An isoleucine flanked by arginines is the most distinctive residue of this site on the target, a bacterial PadR N-terminal domain-containing transcription regulator.

Target sequence: MDIQVPTVVLDGTVLSILSKEDTYGYVITKTVQEHLNISESTMYPVLRRLKKNNYLTNYDEPFEGRIRRYYHITDEGVARLAEIRTAWSDFDKSVNALLEGE

The binder is an antibody Fv, starting as: VH: EVQLVESGGGLVKPGGSLRLSCAASGFTFSKYIMHWVRQTPEKRLEWVATIFPKGKFTYFPDSVKGRFTISRDNAKNSLYLQMNSLRAEDTAVYYCARSDIDDDGGEGIGIGVWGQGTTVTVSS VL: DIVMTQTPLSLSVTPGQPASISCKSSQRLVDEEGYNHLNWYLQKPGQSPQLLIYYGSKRASGVPDRFSGSGSGTDFTLKISRVEAEDVGVYYCMQVLSVLLTFGGGTKVEIK

Backbone model:
């Protein structure tokens, strides 16, 4: 049985990864996939939305003869991540109360 | 709006030197990889130089390596191409070009914006 | 250097008919993330080149949906489903997998 991951939760997972270290799309996608059953095509819209909303920026650097695009979390992104963590904690508590409190 | 305006083209004799400039506006210049691309009289497009946002990394094809230098002044939103030891085969329209790291994230890495071009003619 | 081979050198097309342009690379253009680093450009008469397609298949902003890109690895195709008078010009493919950018030789598209 699959539980669909809310968009805001996916946003939070990406921001959390980037809060630890700047990295590139492949690593972000593979890190999320280690924990969640999501497709690569699902991750691209997440990065686009977060950049459009100024929660992250990108920059390009050469790596092994190629141009690699890195992502960096902004101060706004850090604040957004904190909001998402709080919202998730409240949601998790509410759902657990109903699922476990028969 | 995004604009790239090249200048400094002209007629020069073989062995001569010329410096091209590109004035950028309408975007945060210091965030972008910038390129010079030339178009030969035969309408071939040839990449000739790249400079990364901080100016630390530069790249050239073998055809111009050692003769051309690319630089940028991020405070003046300006890109430069210094061309030395010019040859007849360097005759072309030279375009200033900006990488595309546009607003939608995941837009392809590559050239998204081109200037109008400045003509360089190397002839005796 | 990654060599880009573009065919045909020219096309003469009746208005409203489809057109197809091939671009082949000497190396695979797919990165470890699965993205194809192949762009298509159109240079209309008297203008600078403009981006049509990036990542092999994605249309740039404002590009009509009659333009489509396809292919993967080393073989790429640009298709115009119904050629219009404004589509006249020279089409170029370009790889951006390497920091050493290379272009195809161009395909001139004309109206019969």
């Amino acid at each position: 049985m699959d539980i669909q991951v809310p968009t805001v939760v996916l946003d939070g997972t990406v921001l959390s990864i980037l809060s630890k270290e700047d990295t590139y799309g492949y690593v972000i996608t593979k890190t999320v996939q280690e924990h969640l059953n999501i497709s690569e095509s699902t991750m691209y819209p997440v990065l686009r939305r977060l950049k459009k909303n100024n929660y992250l920026t990108n920059y390009d650097e050469p790596f092994e003869g190629r141009i690699r695009r890195y992502y960096h979390i902004t101060d706004e992104g850090v604040a957004r991540l904190a909001e998402i963590r709080t919202a998730w904690s409240d949601f998790d508590k509410s759902v657990n109360a109903l699922l476990e409190g028969e | 709006e995004v604009q790239l305006v090249e200048s400094g083209g002209g007629l020069v004799k073989p062995g001569g030197s010329l410096r091209l400039s590109c004035a950028a506006s309408g975007f945060t210049f210091s965030k972008y990889i910038m390129h010079w691309v030339r178009q030969t009289p035969e309408k071939r497009l040839e990449w000739v130089a790249t400079i990364f946002p901080k100016g630390k990394f530069t790249y050239f094809p073998d055809s111009v390596k050692g003769r051309f230098t690319i630089s940028r002044d991020n405070a003046k939103n300006s890109l430069y191409l210094q061309m030395n030891s010019l040859r007849a085969e360097d005759t072309a329209v030279y375009y200033c070009a900006r990488s595309d790291i546009d607003d939608d994230g995941g837009e392809g890495i590559g050239i998204g914006v081109w200037g109008q071009g400045t003509t360089v003619t190397v002839s005796s | 250097d990654i060599v880009m081979t573009q065919t045909p050198l020219s096309l003469s097309v009746t208005p409203g008919q489809p057109a197809s342009i091939s671009c082949k690379s000497s190396q695979r253009l797919v990165d470890e993330e699965g993205y194809n680093h192949l762009n298509w450009y159109l240079q209309k008469p008297g203008q600078s080149p403009q981006l049509l397609i990036y990542y092999g298949s994605k249309r740039a902003s404002g590009v009509p949906d009659r333009f489509s890109g396809s292919g993967s690895g080393t073989d790429f195709t640009l298709k115009i489903s119904r050629v219009e008078a404004e589509d006249v010009g020279v089409y170029y493919c370009m790889q951006v997998l390497s920091v050493l950018l290379t272009f195809g030789g161009g395909t001139k598209v004309e109206i019969k």

All structures and outcomes here are computed predictions, untested by experiment. Numbering is sequential along each chain. Binder residues are marked VH or VL, and unmarked residues are the target's. Each candidate is compared with the reference, the best design so far.

Q: VH I33, in CDR-H1, rests against D60 and I67. Does VH I33E make the binder stick better?

A: No, predicted binding worsens, and no reliable pose emerges. Glutamate probably suits neither acidic D60 nor hydrophobic I67.

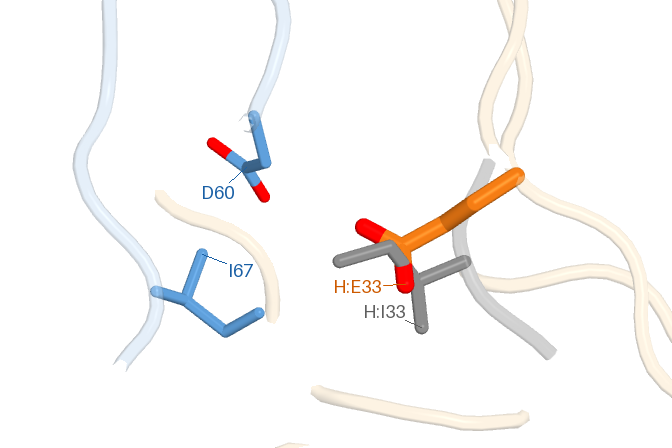
VH I33E beside D60 and I67, with the old side chain gray, the new one orange and target residues blue. Each close-up shows one of several predicted models, with close polar atoms joined by dashes; the discussion ignores those that don't recur across predictions.

Q: VH F52, in CDR-H2, lies across D60, E61 and P62 on a target strand. With VH F52L, would binding strengthen?

A: No, it is predicted to weaken. The binder's placement becomes uncertain, perhaps because leucine cannot replace the ring's broad, flat surface.

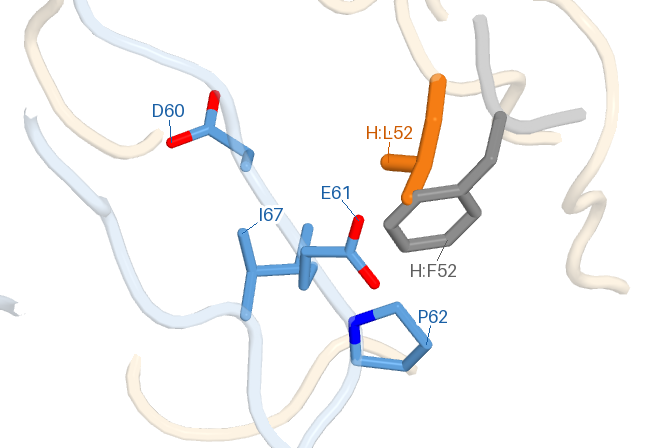
VH F52L with D60, E61, P62 and I67.

Q: VL D31, in CDR-L1, only grazes R66. Does VL D31Y gain or lose affinity?

A: Neither; predicted affinity is about the same, so the reference stays. Tyrosine leans on R66, but VL E32 loses its salt bridge there, and VL E33 loses its G25 contact and its hydrogen bond to the Y26 backbone. These changes may cancel.

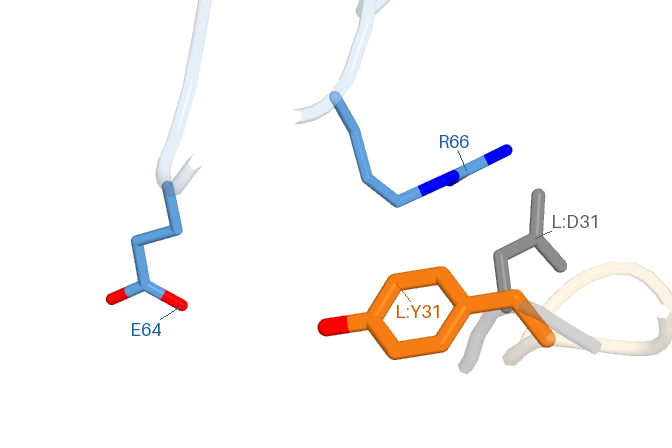
VL D31Y with E64 and R66.

Q: VL E32 touches Y26 and forms salt bridges with R66 and R68. Would VL E32L hold the target more firmly?

A: No, less firmly in the prediction, with no dependable pose. The likely cost is the charge pairing, which leucine cannot supply.

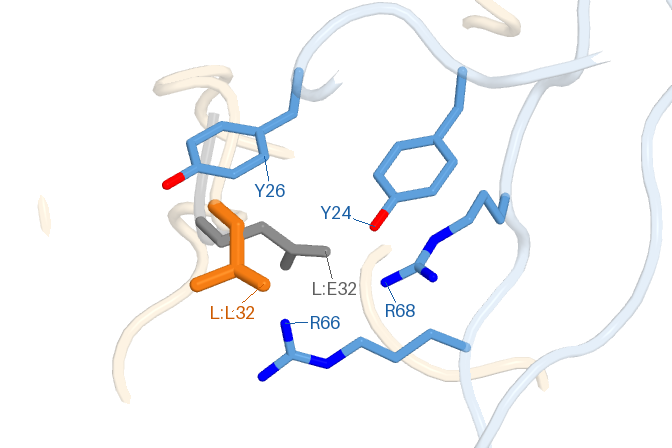
VL E32L laid onto the reference pose, with Y26, R66 and R68.

Q: VH I101, in CDR-H3, sits against R69. Does VH I101L improve binding?

A: No, modelled binding stays roughly level, and isoleucine remains. Leucine also meets R69, suggesting that either shape serves. Elsewhere, VH F52 reaches I67 and VL E33 leaves G25.

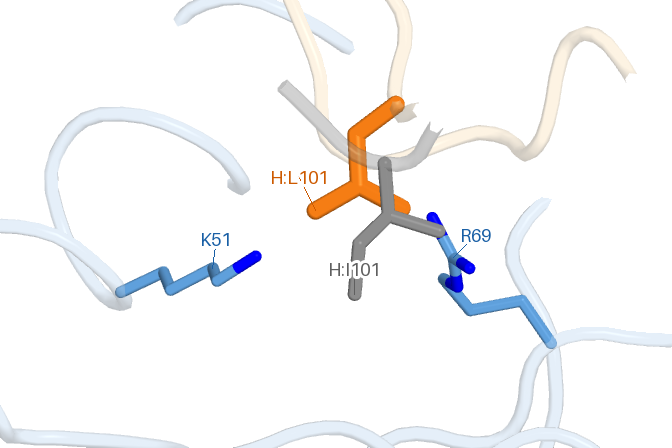
VH I101L with K51 and R69, the reference laid onto the new pose.

Q: VL V99, in CDR-L3, nestles against G65, R66 and I67, and its backbone hydrogen-bonds to that of G65. If the binder carried VL V99Q, would binding get stronger?

A: No, it is expected to weaken, and the pose is unresolved. Longer, polar glutamine may fit poorly where the backbones approach so closely.

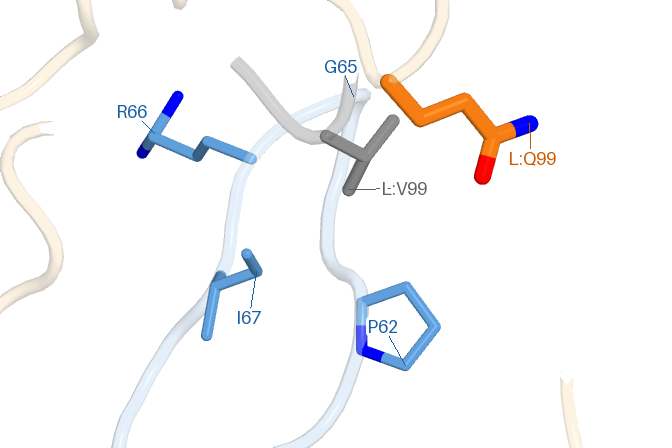
VL V99Q with G65, R66 and I67.

Q: VL E33, in CDR-L1, contacts G25 and Y26 and hydrogen-bonds to the Y26 backbone. Does affinity rise or fall with VL E33M?

A: Predicted affinity rises, and this candidate becomes the reference. Methionine gives up the hydrogen bond but lies against Y26, E40 and Y44 on the target's helices, while VH F52 picks up I67. A flexible, uncharged side chain plausibly suits the tyrosine rings and tolerates E40 better than glutamate would.

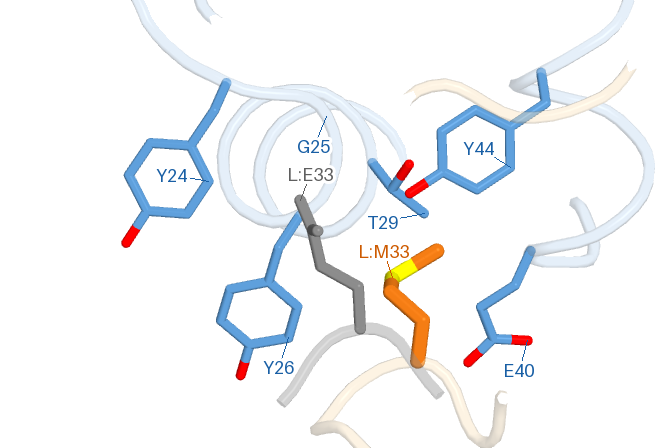
VL E33M with G25, Y26, E40 and Y44.

Q: VL Y35, in the same loop, rests on Y44. Would VL Y35I give a firmer hold?

A: No, the computed hold is about as firm, so tyrosine stays. Isoleucine scarcely reaches Y44, which suggests that this particular contact contributes little.

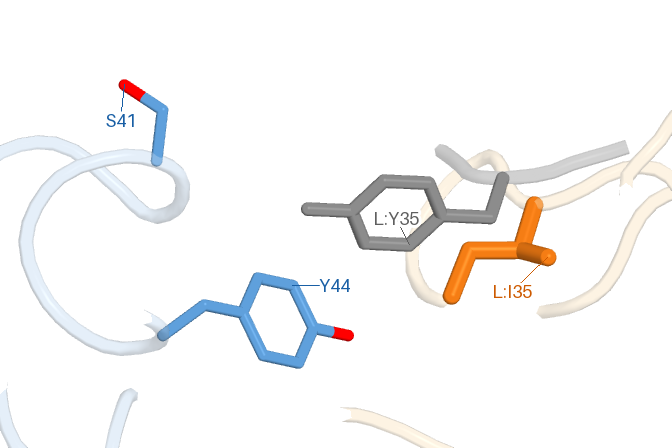
VL Y35I with S41 and Y44.

Q: VH F52 now covers D60, E61, P62 and I67. Does VH F52T help the binder stick?

A: No, predicted binding is far worse, with no trustworthy pose. Threonine is probably too small to span this surface.

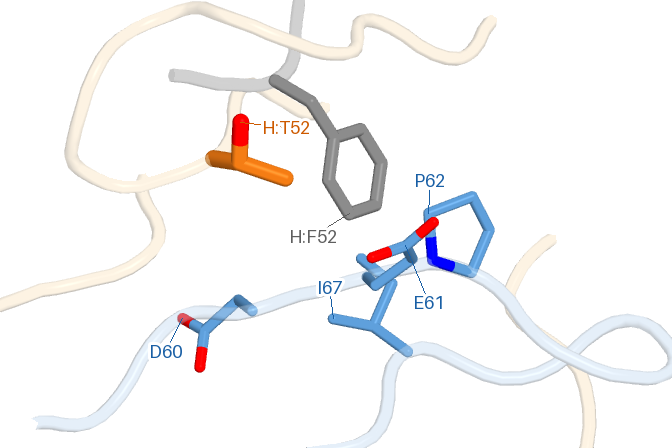
VH F52T with D60, E61, P62 and I67.

Q: VL D31 still just brushes R66. Would VL D31R strengthen binding?

A: No, modelled binding weakens. The new arginine contacts R66 and hydrogen-bonds to the I67 backbone, but brings positive charge close to R66 and R68. Repulsion likely outweighs the added contacts.

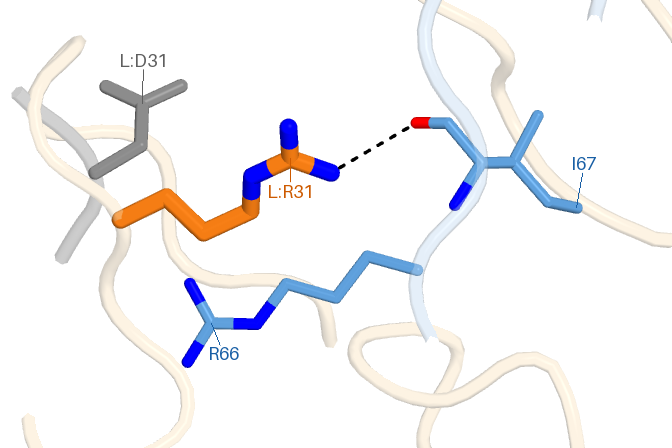
VL D31R with R66 and I67.

Q: VH G108, in CDR-H3, makes no lasting contact with the target. Does VH G108P gain or lose affinity?

A: It gains predicted affinity and joins VL E33M in the reference. Proline settles against I67 and R69, and VH E107 gains a hydrogen bond to Y44. The ring probably fills unused space and may also steady the loop.

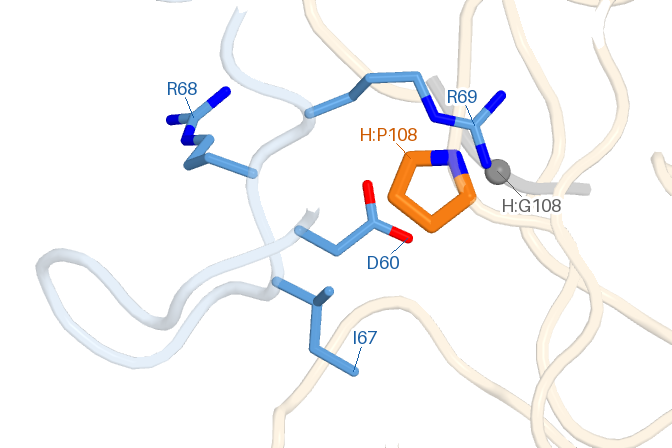
VH G108P with I67 and R69.

Q: The VH F52 ring still spans D60, E61, P62 and I67. With VH F52K, would the binder grip more firmly?

A: No, the predicted grip is far weaker, and the binder cannot be placed reliably. Any attraction between lysine and the nearby acids apparently fails to replace aromatic packing.

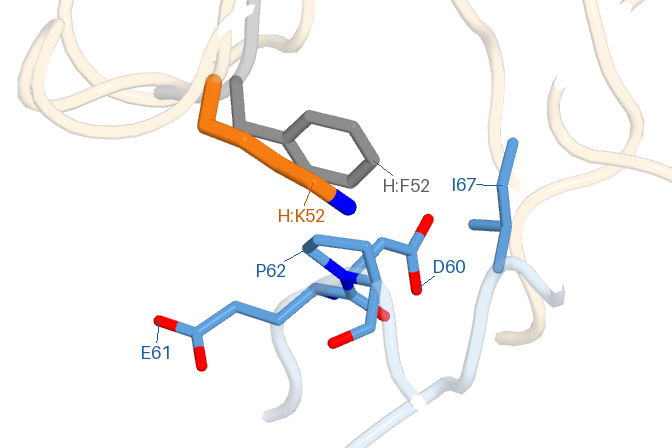
VH F52K laid onto the reference pose, with D60, E61, P62 and I67.

Q: VL Y35 continues to lean on Y44. Does VL Y35H make binding better?

A: No, computed binding stays roughly where it was, and the reference stands. Histidine only skims Y44, VH F57 gains contact with E61, and VH E107 loses its new hydrogen bond to Y44. Again the position seems tolerant.

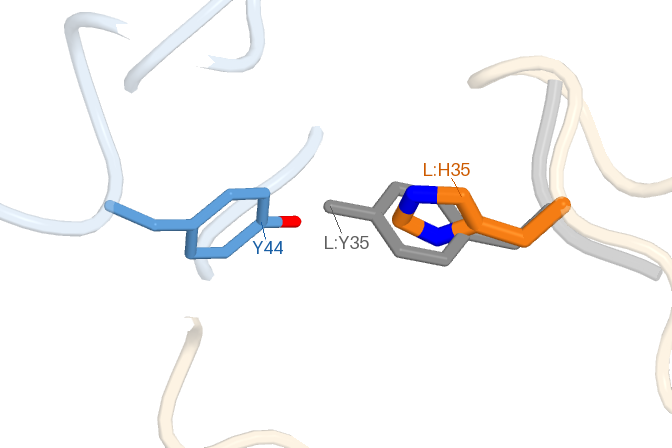
VL Y35H with Y44, the reference laid onto the new pose.

Q: VH P108 presses on I67 and R69. If the binder carried VH P108I, would binding get stronger?

A: No, it is predicted to stay about the same, so proline is kept. Isoleucine touches D60 and I67, and VH F57 reaches E61. This hints that nonpolar bulk against I67 matters more than proline's particular geometry.

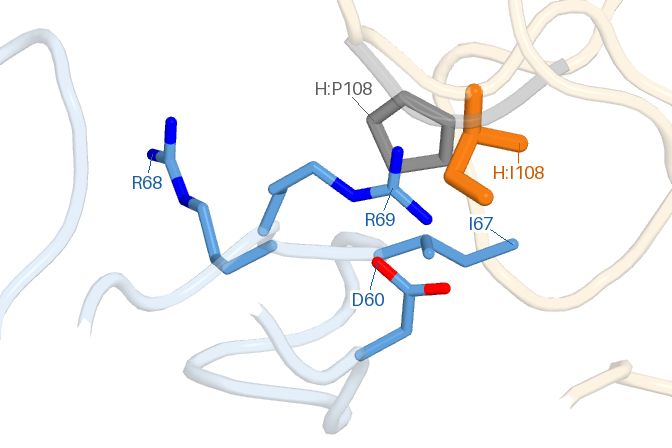
VH P108I with D60, I67 and R69.

Q: VH G105, in CDR-H3, hydrogen-bonds to Y44 through its backbone in the starting design, but has no consistent contact in the reference. Does affinity rise or fall with VH G105T?

A: Predicted affinity rises greatly, and the substitution is kept. Threonine sits against Y44. VH E107 trades a hydrogen bond to Y44 for one to Y71, the VH D103 backbone bonds to R48, and VH F57 meets E61. The benefit may come from both direct packing and a resettled loop.

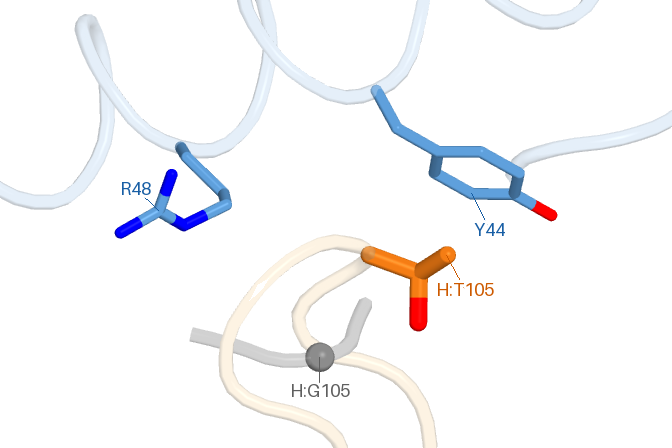
VH G105T with Y44 and R48.

Q: VL E32 still touches Y26 and pairs with R66 and R68. Would VL E32K hold on more firmly?

A: No, the modelled hold is weaker, so glutamate stays. Lysine keeps the Y26 contact but not the salt bridges, and the VL L97 backbone loses its hydrogen bond to R66. As with leucine, the missing negative charge is the likely cause.

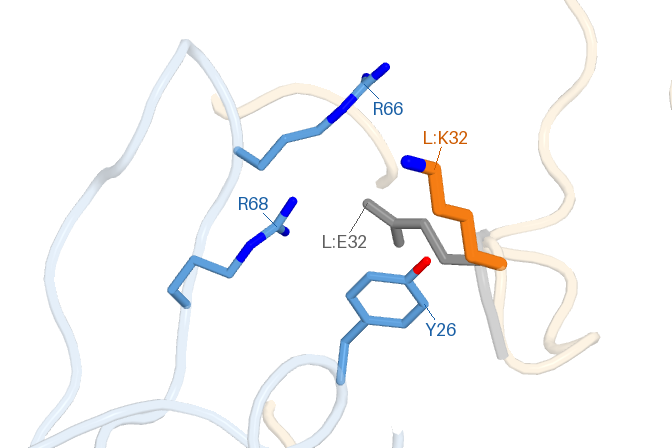
VL E32K with Y26, R66 and R68.

The best design overall carries VL E33M and VH G105T/G108P. It is predicted to bind far better than the start, with a confidently modelled interface.

Final sequence: VH: EVQLVESGGGLVKPGGSLRLSCAASGFTFSKYIMHWVRQTPEKRLEWVATIFPKGKFTYFPDSVKGRFTISRDNAKNSLYLQMNSLRAEDTAVYYCARSDIDDDTGEPIGIGVWGQGTTVTVSS VL: DIVMTQTPLSLSVTPGQPASISCKSSQRLVDEMGYNHLNWYLQKPGQSPQLLIYYGSKRASGVPDRFSGSGSGTDFTLKISRVEAEDVGVYYCMQVLSVLLTFGGGTKVEIK

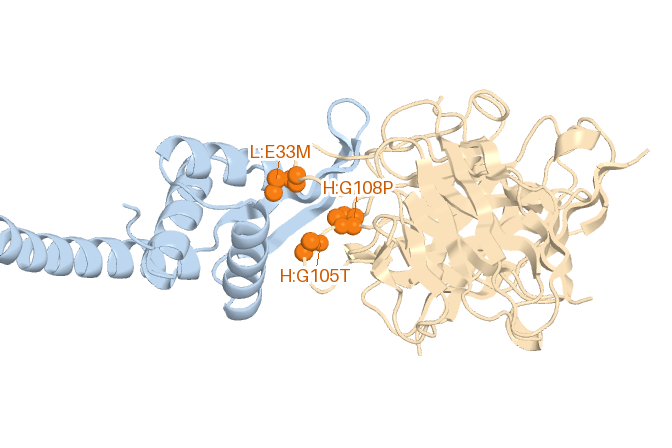
The final complex, with the target pale blue, the binder pale orange and side chains that differ from the start as orange spheres.

Along the target's strands, the predictions favor an aromatic ring at VH 52 over D60, E61, P62 and I67, with compact hydrophobic residues at VH 33 and VL 99. Proline or isoleucine at VH 108 adds packing on I67, while glutamate at VL 32 pairs with R66 and R68. On the helices, they favor methionine at VL 33, against Y26, T29, E40 and Y44, and threonine at VH 105, against Y44. VL 35 accepts tyrosine, isoleucine or histidine, and VH 101 accepts isoleucine or leucine.

The predictions argue against replacing the VH 52 ring, putting glutamate at VH 33 or glutamine at VL 99, removing the negative charge at VL 32, and placing positive charge at VL 31 or VL 32, beside the target's arginines.